The site on this phage tail assembly chaperone from Paracoccaceae posed a mixed chemical problem. Its helices presented aromatic and aliphatic side chains among charged and polar ones, and a neighbouring loop set a phenylalanine beside acidic and basic residues. A binder had to cover the nonpolar surface without leaving buried polar groups unpartnered. All structures and binding outcomes here were computed, not measured.

Target sequence: MLKIARNPEFTHDVTVRVPVDGGFADQKFKARFRVIPWAELNVFERDADEQTRMVWVGWDGIVDDADVPIPFSDSMRDTLISLPFVRMAVLNAYVDAVAGAKRGN

Starting sequence of the 65-residue minibinder: MTLEEIVEEFGRKALPYIKAKDEKGQALFAVKFGANVQDTPGLSPKEIRKKAKEKYEELLEEVNS

Predicted structure:
């Protein structure tokens, strides 16, 4: 009997280097990632926003200016992805997690 | 950084993965590279991806010839 599992999901820490007055502040949250087959990511035809949307499927620990947790939503994800420092941090964390400790990357 | 410089850097960094036939490593590299260059002022992300794909295919053919 063959069982076909759906794409695995996992949770991984993400550190975002946020621009602030006088420099940067490292801020952390937990991303929920979905493993996407390499052929499906189609890195030459999909931009980084689309790649991020495919792999980033939830979060915990993202808050607004009043420190109120922001629940996951597709529209809020798109807003966060529009910030290059967020998108880069999320994609880098995904790649590092899938590659297993940054081997040769 | 100009489009030509980005494409040449992409090729230089992709080549070890191509020589090693490391398709997973190549894909992971390409995701990180694309995220890094997508917001380059004055350049289209679509054009960057198009030229990077052309460079990748060129290097693949050179390695396999």
């Amino acid at each position: 009997m063959l069982k076909i599992a759906r794409n695995p999901e996992f949770t991984h820490d993400v550190t975002v280097r946020v621009p602030v007055d006088g420099g940067f502040a490292d801020q952390k949250f937990k991303a929920r990632f979905r493993v996407i087959p390499w052929a499906e990511l189609n890195v030459f035809e999909r931009d980084a926003d689309e790649q991020t949307r495919m792999v980033w499927v939830g979060w915990d620990g993202i808050v607004d200016d009043a420190d109120v947790p922001i629940p996951f939503s597709d529209s809020m994800r798109d807003t966060l992805i529009s910030l290059p420092f967020v998108r880069m941090a999320v994609l880098n964390a995904y790649v590092d997690a899938v590659a297993g400790a940054k081997r040769g990357n | 950084m100009t489009l030509e410089e980005i494409v040449e850097e992409f090729g230089r960094k992709a080549l070890p993965y191509i020589k090693a036939k490391d398709e997973k490593g190549q894909a992971l590299f390409a995701v990180k590279f694309g995220a890094n260059v997508q917001d380059t002022p004055g350049l289209s992300p679509k054009e960057i991806r198009k030229k990077a794909k052309e460079k990748y295919e060129e290097l693949l053919e050179e390695v396999n010839s």

The binder's second helix initially lay across the target's Trp38, Val43, Met88, Leu91 and Val95, while its first and third helices met the target's loop at Phe44. Every substitution was made in the binder, and each variant was compared with its parent, the best design up to that point.

Alanine in place of Val31, on the second helix, reduced predicted binding. The valine had rested against the target's Leu91 and Val95, and the variant could not be placed reliably on the target. Removing the valine's methyl groups probably left that hydrophobic patch poorly covered.

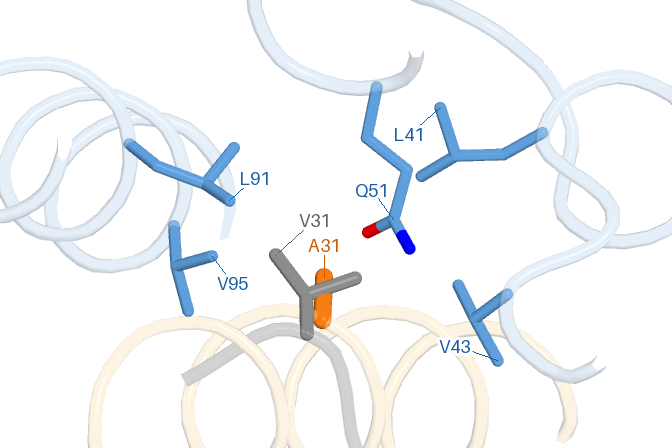
Alanine in place of Val31 near the target's Val43, Leu91 and Val95, with the old side chain gray, the new one orange and target residues blue. Dashes in these pictures mark polar contacts in a single prediction; a bond that most other predictions lack is treated as absent in the text.

With tyrosine in place of Asp39, predicted affinity fell. In the loop after the second helix, the aspartate had touched the target's Pro84 and formed a salt bridge with its Arg87. The variant's binding position was uncertain, perhaps because a neutral ring could not replace that charge pair.

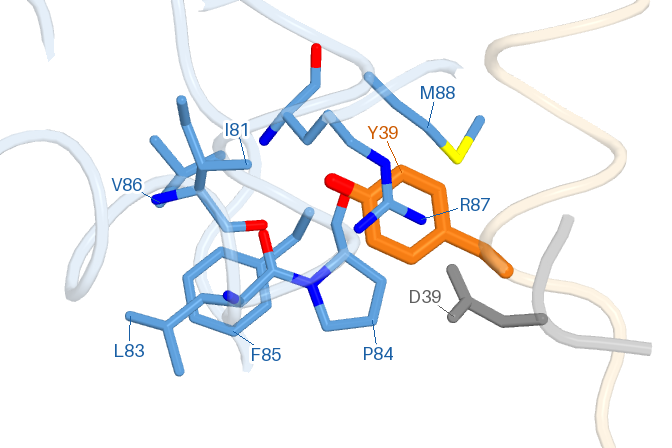
Tyrosine in place of Asp39, overlaid on the parent's pose near the target's Pro84 and Arg87.

Tyrosine in place of Arg49 and methionine in place of Lys53 together gave weaker predicted binding. Both original third-helix residues had lain against the target's Phe44. The arginine also reached the target's Arg46 and Asp47, and the lysine paired with its Glu45. No dependable complex emerged. Losing positive charge beside an acidic loop was a plausible cause, though the two effects could not be separated.

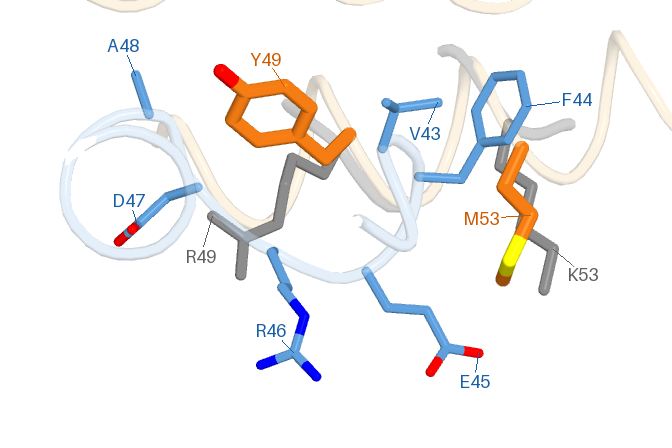
Tyrosine in place of Arg49 and methionine in place of Lys53, beside target residues Phe44 to Asp47.

Lysine in place of Arg49 also lowered predicted affinity. The charge was retained, yet the arginine's contacts with the target loop gave way to an uncertain placement. This suggested that the longer reach or the flat, hydrogen-bonding guanidinium group mattered beyond charge alone.

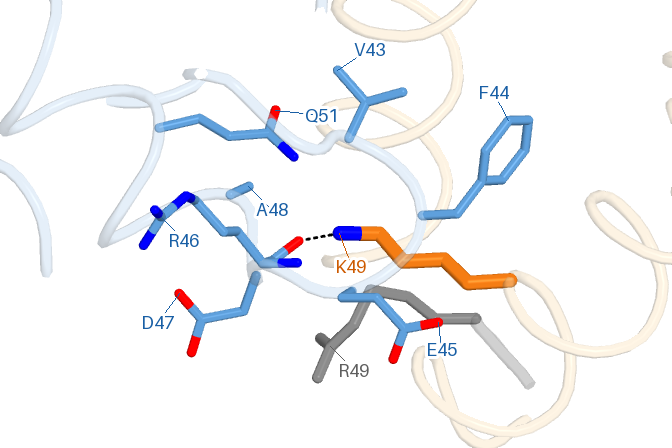
Lysine in place of Arg49, near the target's Phe44, Arg46 and Asp47.

Predicted binding was reduced by isoleucine in place of Leu28 combined with glutamate in place of Arg49. The leucine, on the second helix, had contacted the target's Trp38 and Val95. Isoleucine moved its branch point toward the backbone, while glutamate put a negative charge where arginine had met the target's Asp47. Either might have hurt, and the modelled complex was too doubtful to tell.

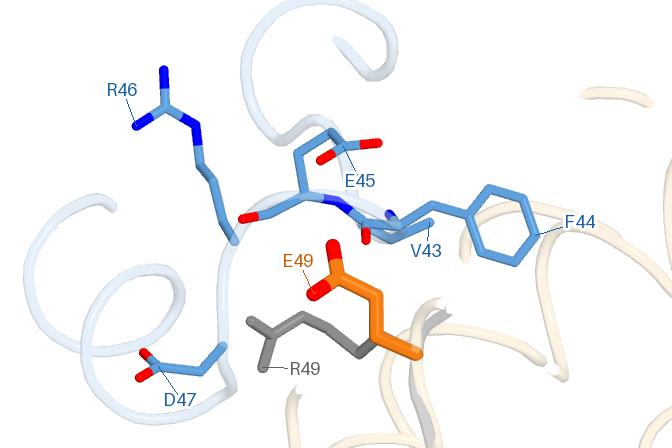
Glutamate in place of Arg49, overlaid on the parent's pose beside the target's Phe44, Glu45 and Asp47.

Threonine in place of Ala14, on the first helix, and isoleucine in place of Lys51, on the third, weakened predicted binding. Neither original residue had consistently touched the target, so contacts did not explain why the variant lacked a reliable placement. The starting interface may have been marginal enough for indirect changes to upset it.

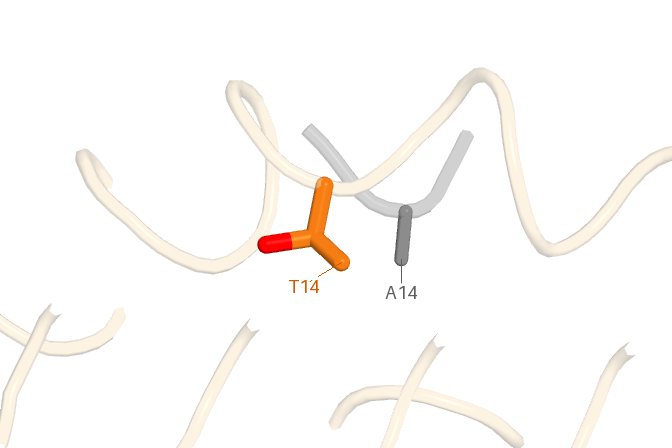
Threonine in place of Ala14, overlaid on the parent's pose, with no target residue near enough to draw.

For tryptophan in place of Asn36 with arginine in place of Gln38, predicted affinity fell. At the end of the second helix, the asparagine had touched the target's Met88, and the glutamine had hydrogen-bonded to the target's Asp49 and Ala48 backbone. Added bulk or the loss of those bonds might have accounted for the poorly defined complex.

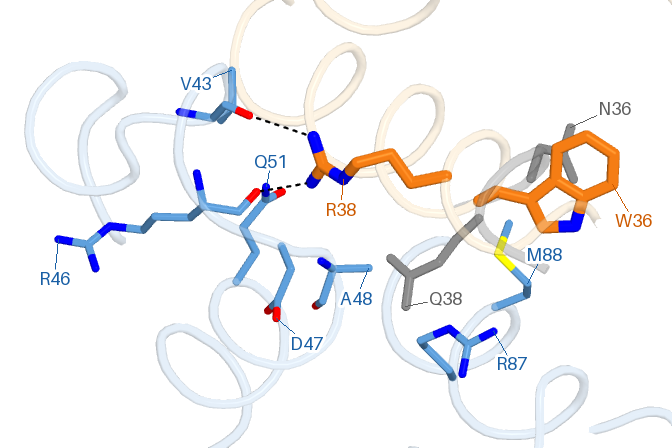
Tryptophan in place of Asn36 and arginine in place of Gln38, near the target's Ala48, Arg87 and Met88.

Tyrosine in place of Leu28 left predicted binding weaker. The leucine's fit against the target's Trp38 and Val95 was not replaced by any trustworthy arrangement. A long, rigid ring with a polar tip may have suited that nonpolar spot less well.

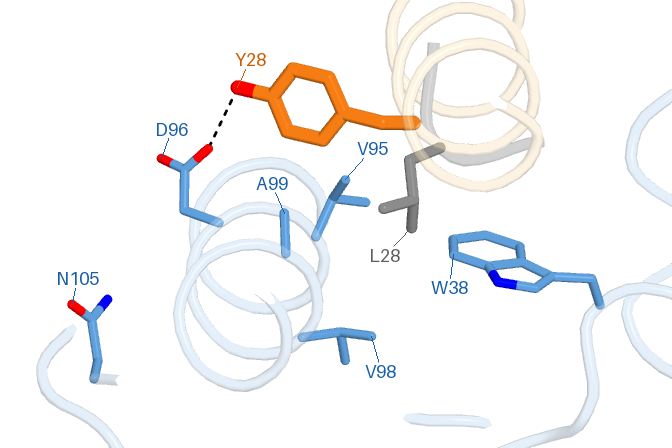
Tyrosine in place of Leu28, near the target's Trp38, Val95 and Val98.

Predicted affinity dropped with tyrosine in place of Lys32. This second-helix lysine had lain along the target's Asn92 and Val95 and ended in a salt bridge with its Asp96. Tyrosine offered surface but no charge, which may explain why the variant's position remained unresolved. The starting design was still the parent.

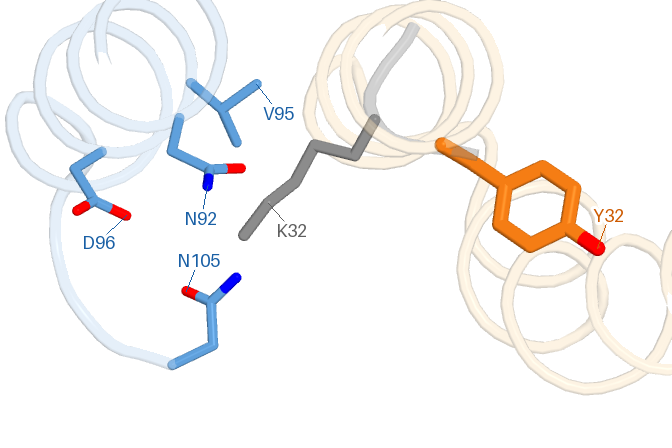
Tyrosine in place of Lys32, near the target's Asn92, Val95 and Asp96.

Asparagine in place of Ala35 and phenylalanine in place of Asn36 made predicted binding much stronger. The alanine, late in the second helix, had only grazed the target. Asn35 settled against the target's Ala48, Met88 and Leu91 and hydrogen-bonded to its Arg87, Asn92 and Met88 backbone, with a further bond from its own backbone to Arg87. Phe36 merely brushed the target's Met88, which Asn36 had contacted more fully. Elsewhere, the binder's Val31 reached the target's Val43, and the binder's Gln38 reached the target's Asp47 and Arg87. An amide that filled space and found polar partners seemed the likelier source of the gain, but neither substitution was tested alone. Both were carried forward.

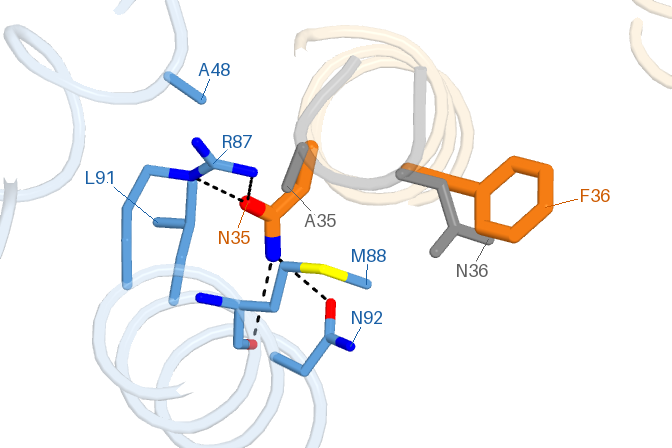
Asparagine in place of Ala35 and phenylalanine in place of Asn36, among the target's Ala48, Arg87, Met88, Leu91 and Asn92.

With valine in place of Ala27 and alanine in place of Val31, predicted affinity fell sharply. On the second helix, Val27 kept the alanine's contact with the target's Trp38 and added its Val43. Ala31 retained the target's Val43 but lost Leu91 and Val95. The binder's Ala30 shifted from the target's Val43 to Phe44, and the binder's Gln38 lost its contact with the target's Asp47 and its hydrogen bond to Asp49. These losses apparently outweighed the added contact, and the parent was kept.

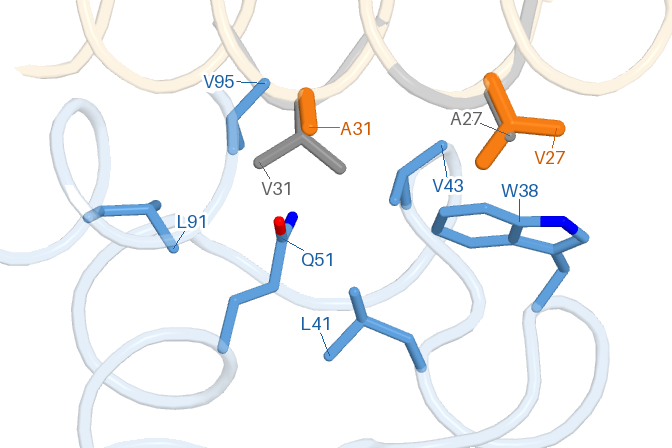
Valine in place of Ala27 and alanine in place of Val31, near the target's Trp38, Val43, Leu91 and Val95.

Glutamate in place of Lys24 with leucine in place of Val31 reduced predicted binding. Early in the second helix, position 24 traded contact with the target's Trp38 for a salt bridge to its Lys102. Leu31 kept the target's Val95 and reached Leu41, Gln51 and Tyr94, but lost Val43 and Leu91. The binder's Lys32 also left the target's Asn92, while the binder's Ala52 gained contact with the target's Phe44. The new interactions did not seem to repay those displaced, though neither substitution could be singled out.

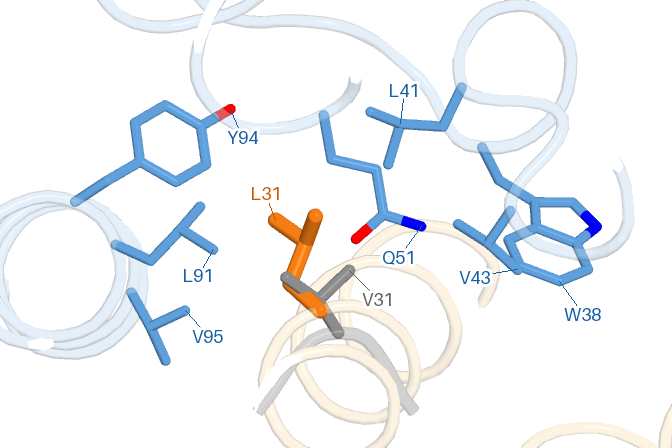
Leucine in place of Val31, near the target's Leu41, Gln51, Tyr94 and Val95.

Alanine in place of Val31, now alone on the Asn35 and Phe36 parent, made predicted binding much weaker. Contact with the target's Leu91 and Val95 again disappeared, and the binder's Ala30 and Gln38 changed just as they had when Val27 was present. Shortening position 31 was therefore enough to produce a large loss in this background.

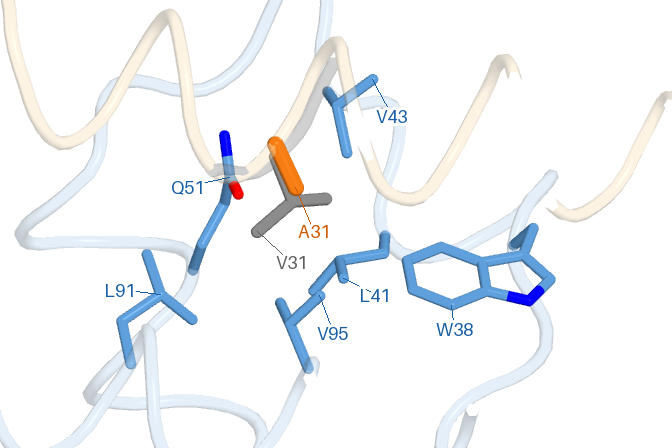
Alanine in place of Val31, near the target's Val43, Leu91 and Val95.

Alanine in place of Val31 together with methionine in place of Ala52 improved predicted binding. Ala31 only skimmed the target, but on the third helix Met52 lay against the target's Phe44, which Ala52 had scarcely reached. The binder's Arg49 gained hydrogen bonds to the backbone of the target's Val43 and Arg46. The binder's Ala30 again moved to the target's Phe44, and its Gln38 left the target's Asp47 but this time kept the bond to Asp49. Since Ala31 alone had been strongly unfavorable, the rescue belonged to methionine, whose flexible nonpolar chain probably helped seat the loop. Methionine with Val31 was not tested. The pair became part of the new parent.

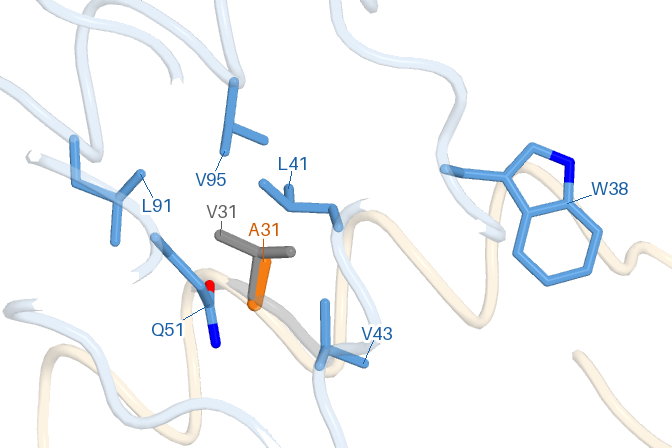
Alanine in place of Val31, shown with the target's Leu41, Val43, Gln51 and Val95.

Predicted affinity fell steeply with methionine in place of Glu23 and tyrosine in place of Asp39. Glu23, at the start of the second helix, had rested on the target's Trp38, whereas methionine hardly met it. Tyr39 contacted the target's Pro84 and Arg87 and hydrogen-bonded to its Asp49, but the salt bridge was gone, as was the contact between the binder's Gln38 and the target's Arg87. The result agreed with the earlier loss from Tyr39 alone, although Met23 may have contributed.

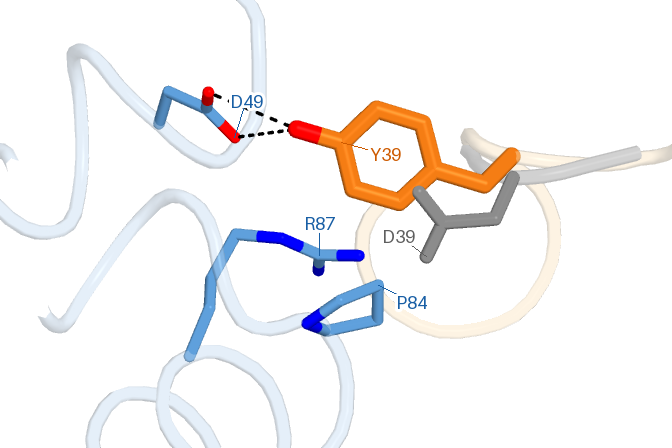
Tyrosine in place of Asp39, beside the target's Asp49, Pro84 and Arg87.

Phenylalanine in place of Arg49 and aspartate in place of Tyr56 greatly reduced predicted binding. Both original third-helix residues had bordered the target's Phe44, and no credible placement was found without them. Phenylalanine could not make the arginine's hydrogen bonds to the target backbone, and aspartate put a charge where a ring had met a ring. Either could have been costly.

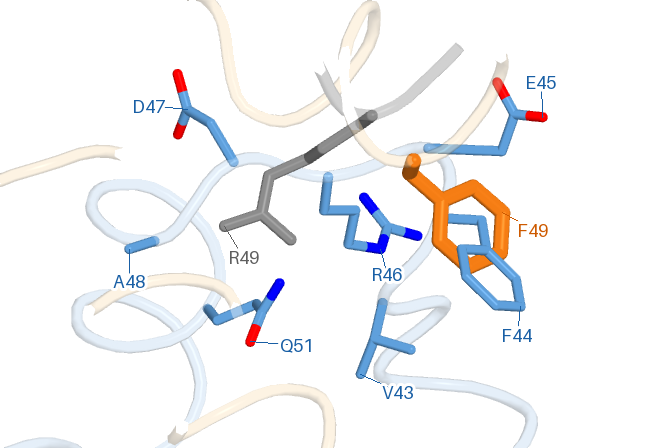
Phenylalanine in place of Arg49, overlaid on the parent's pose near the target's Val43, Phe44 and Arg46.

Valine in place of Ala27, on the parent containing Met52, raised predicted affinity. As before, it spanned the target's Trp38 and Val43, where alanine had reached only the tryptophan. The binder's Ala30 regained the target's Val43, and the binder's Lys24 formed a hydrogen bond to the backbone of the target's Val98. A little more nonpolar volume apparently filled a gap, a benefit that Ala31 may have masked before Met52 was present. Val27 was carried forward.

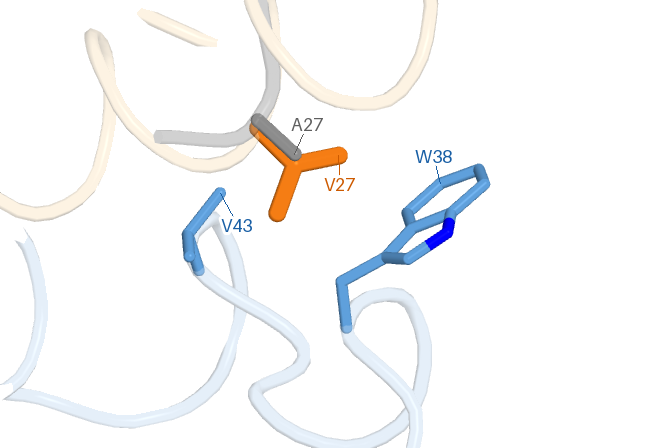
Valine in place of Ala27, beside the target's Trp38 and Val43.

Leucine in place of both Ala31 and Met52 gave weaker predicted binding. Leu31 pressed against the target's Leu41, Val43, Gln51 and Val95, all of which alanine had only brushed. Leu52 still met the target's Phe44, and the binder's Arg49 added contact with the target's Arg46. The contacts did not explain the decline. Crowding at position 31 or a poorer fit of the branched chain at 52 were both possible, and neither leucine was retained.

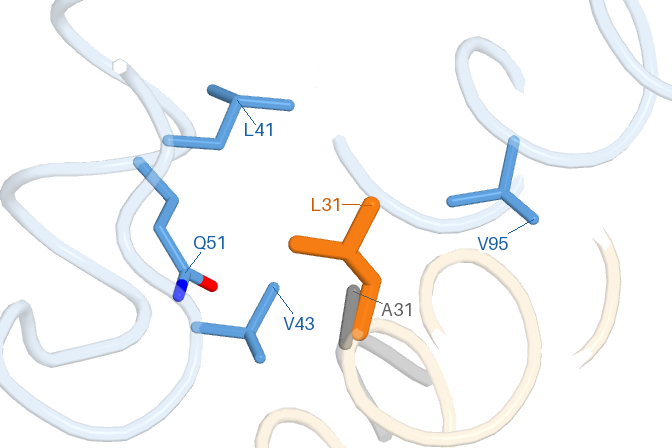
Leucine in place of Ala31, among the target's Leu41, Val43, Gln51 and Val95.

With phenylalanine in place of Lys24 and tryptophan in place of Arg49, predicted binding was far weaker. The lysine had touched the target's Trp38 and bonded to its Val98 backbone, while the arginine had bonded to the backbone of the target loop. The variant had no well-supported position on the target, possibly because bulky rings could not reproduce the reach and hydrogen bonding of these flexible side chains.

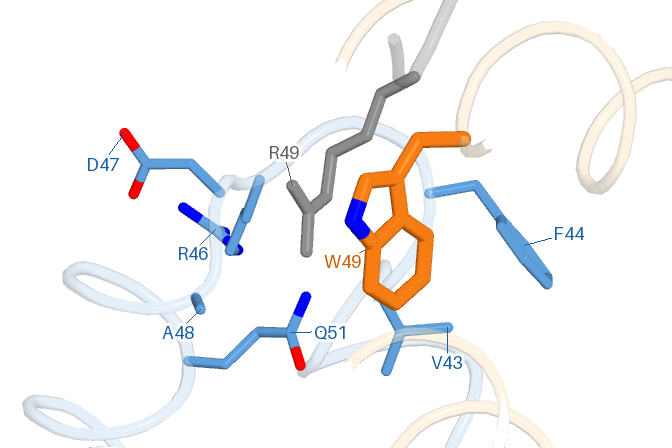
Tryptophan in place of Arg49, near the target's Val43, Phe44, Arg46 and Asp47.

The best design overall carried Val27, Ala31, Asn35, Phe36 and Met52. Its interface was modelled with confidence, and its predicted binding was much stronger than that of the starting design.

Final sequence: MTLEEIVEEFGRKALPYIKAKDEKGQVLFAAKFGNFVQDTPGLSPKEIRKKMKEKYEELLEEVNS

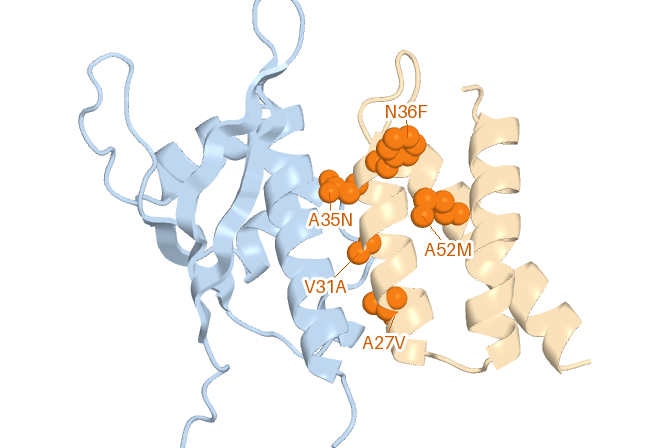
The final complex, with the target pale blue, the binder pale orange and side chains that differ from the start shown as orange spheres.

The predictions favored well-fitted nonpolar cover at two places on this target. Its Phe44 was surrounded by the binder's Phe10, Ala30, Arg49, Met52, Lys53 and Tyr56, with flexible methionine preferred to alanine at 52. The target's Trp38, Val43 and Val95 surface suited valine at binder position 27 and leucine at 28. Position 31 depended on context: alanine was unfavorable alone but accommodated with Met52, and both variants with leucine there lost predicted affinity.

Around those patches, the predictions favored specific polar partners. The binder's Asn35, introduced with Phe36, supplied an amide for the target's Arg87, Met88 and Asn92, and the binder's Gln38 supplied another for the target's Ala48 and Asp49. The binder's Asp39, Lys32 and Lys53 paired with the target's Arg87, Asp96 and Glu45, respectively, and the binder's Lys24 reached the target's Val98 backbone. Arginine appeared worth keeping at binder position 49, where every replacement, even lysine, came with reduced predicted binding, although only lysine was tested alone. The changes to avoid, by these predictions, were aromatic rings in place of the charged interface residues or Leu28, and shortening Val31 without added support at the target's Phe44.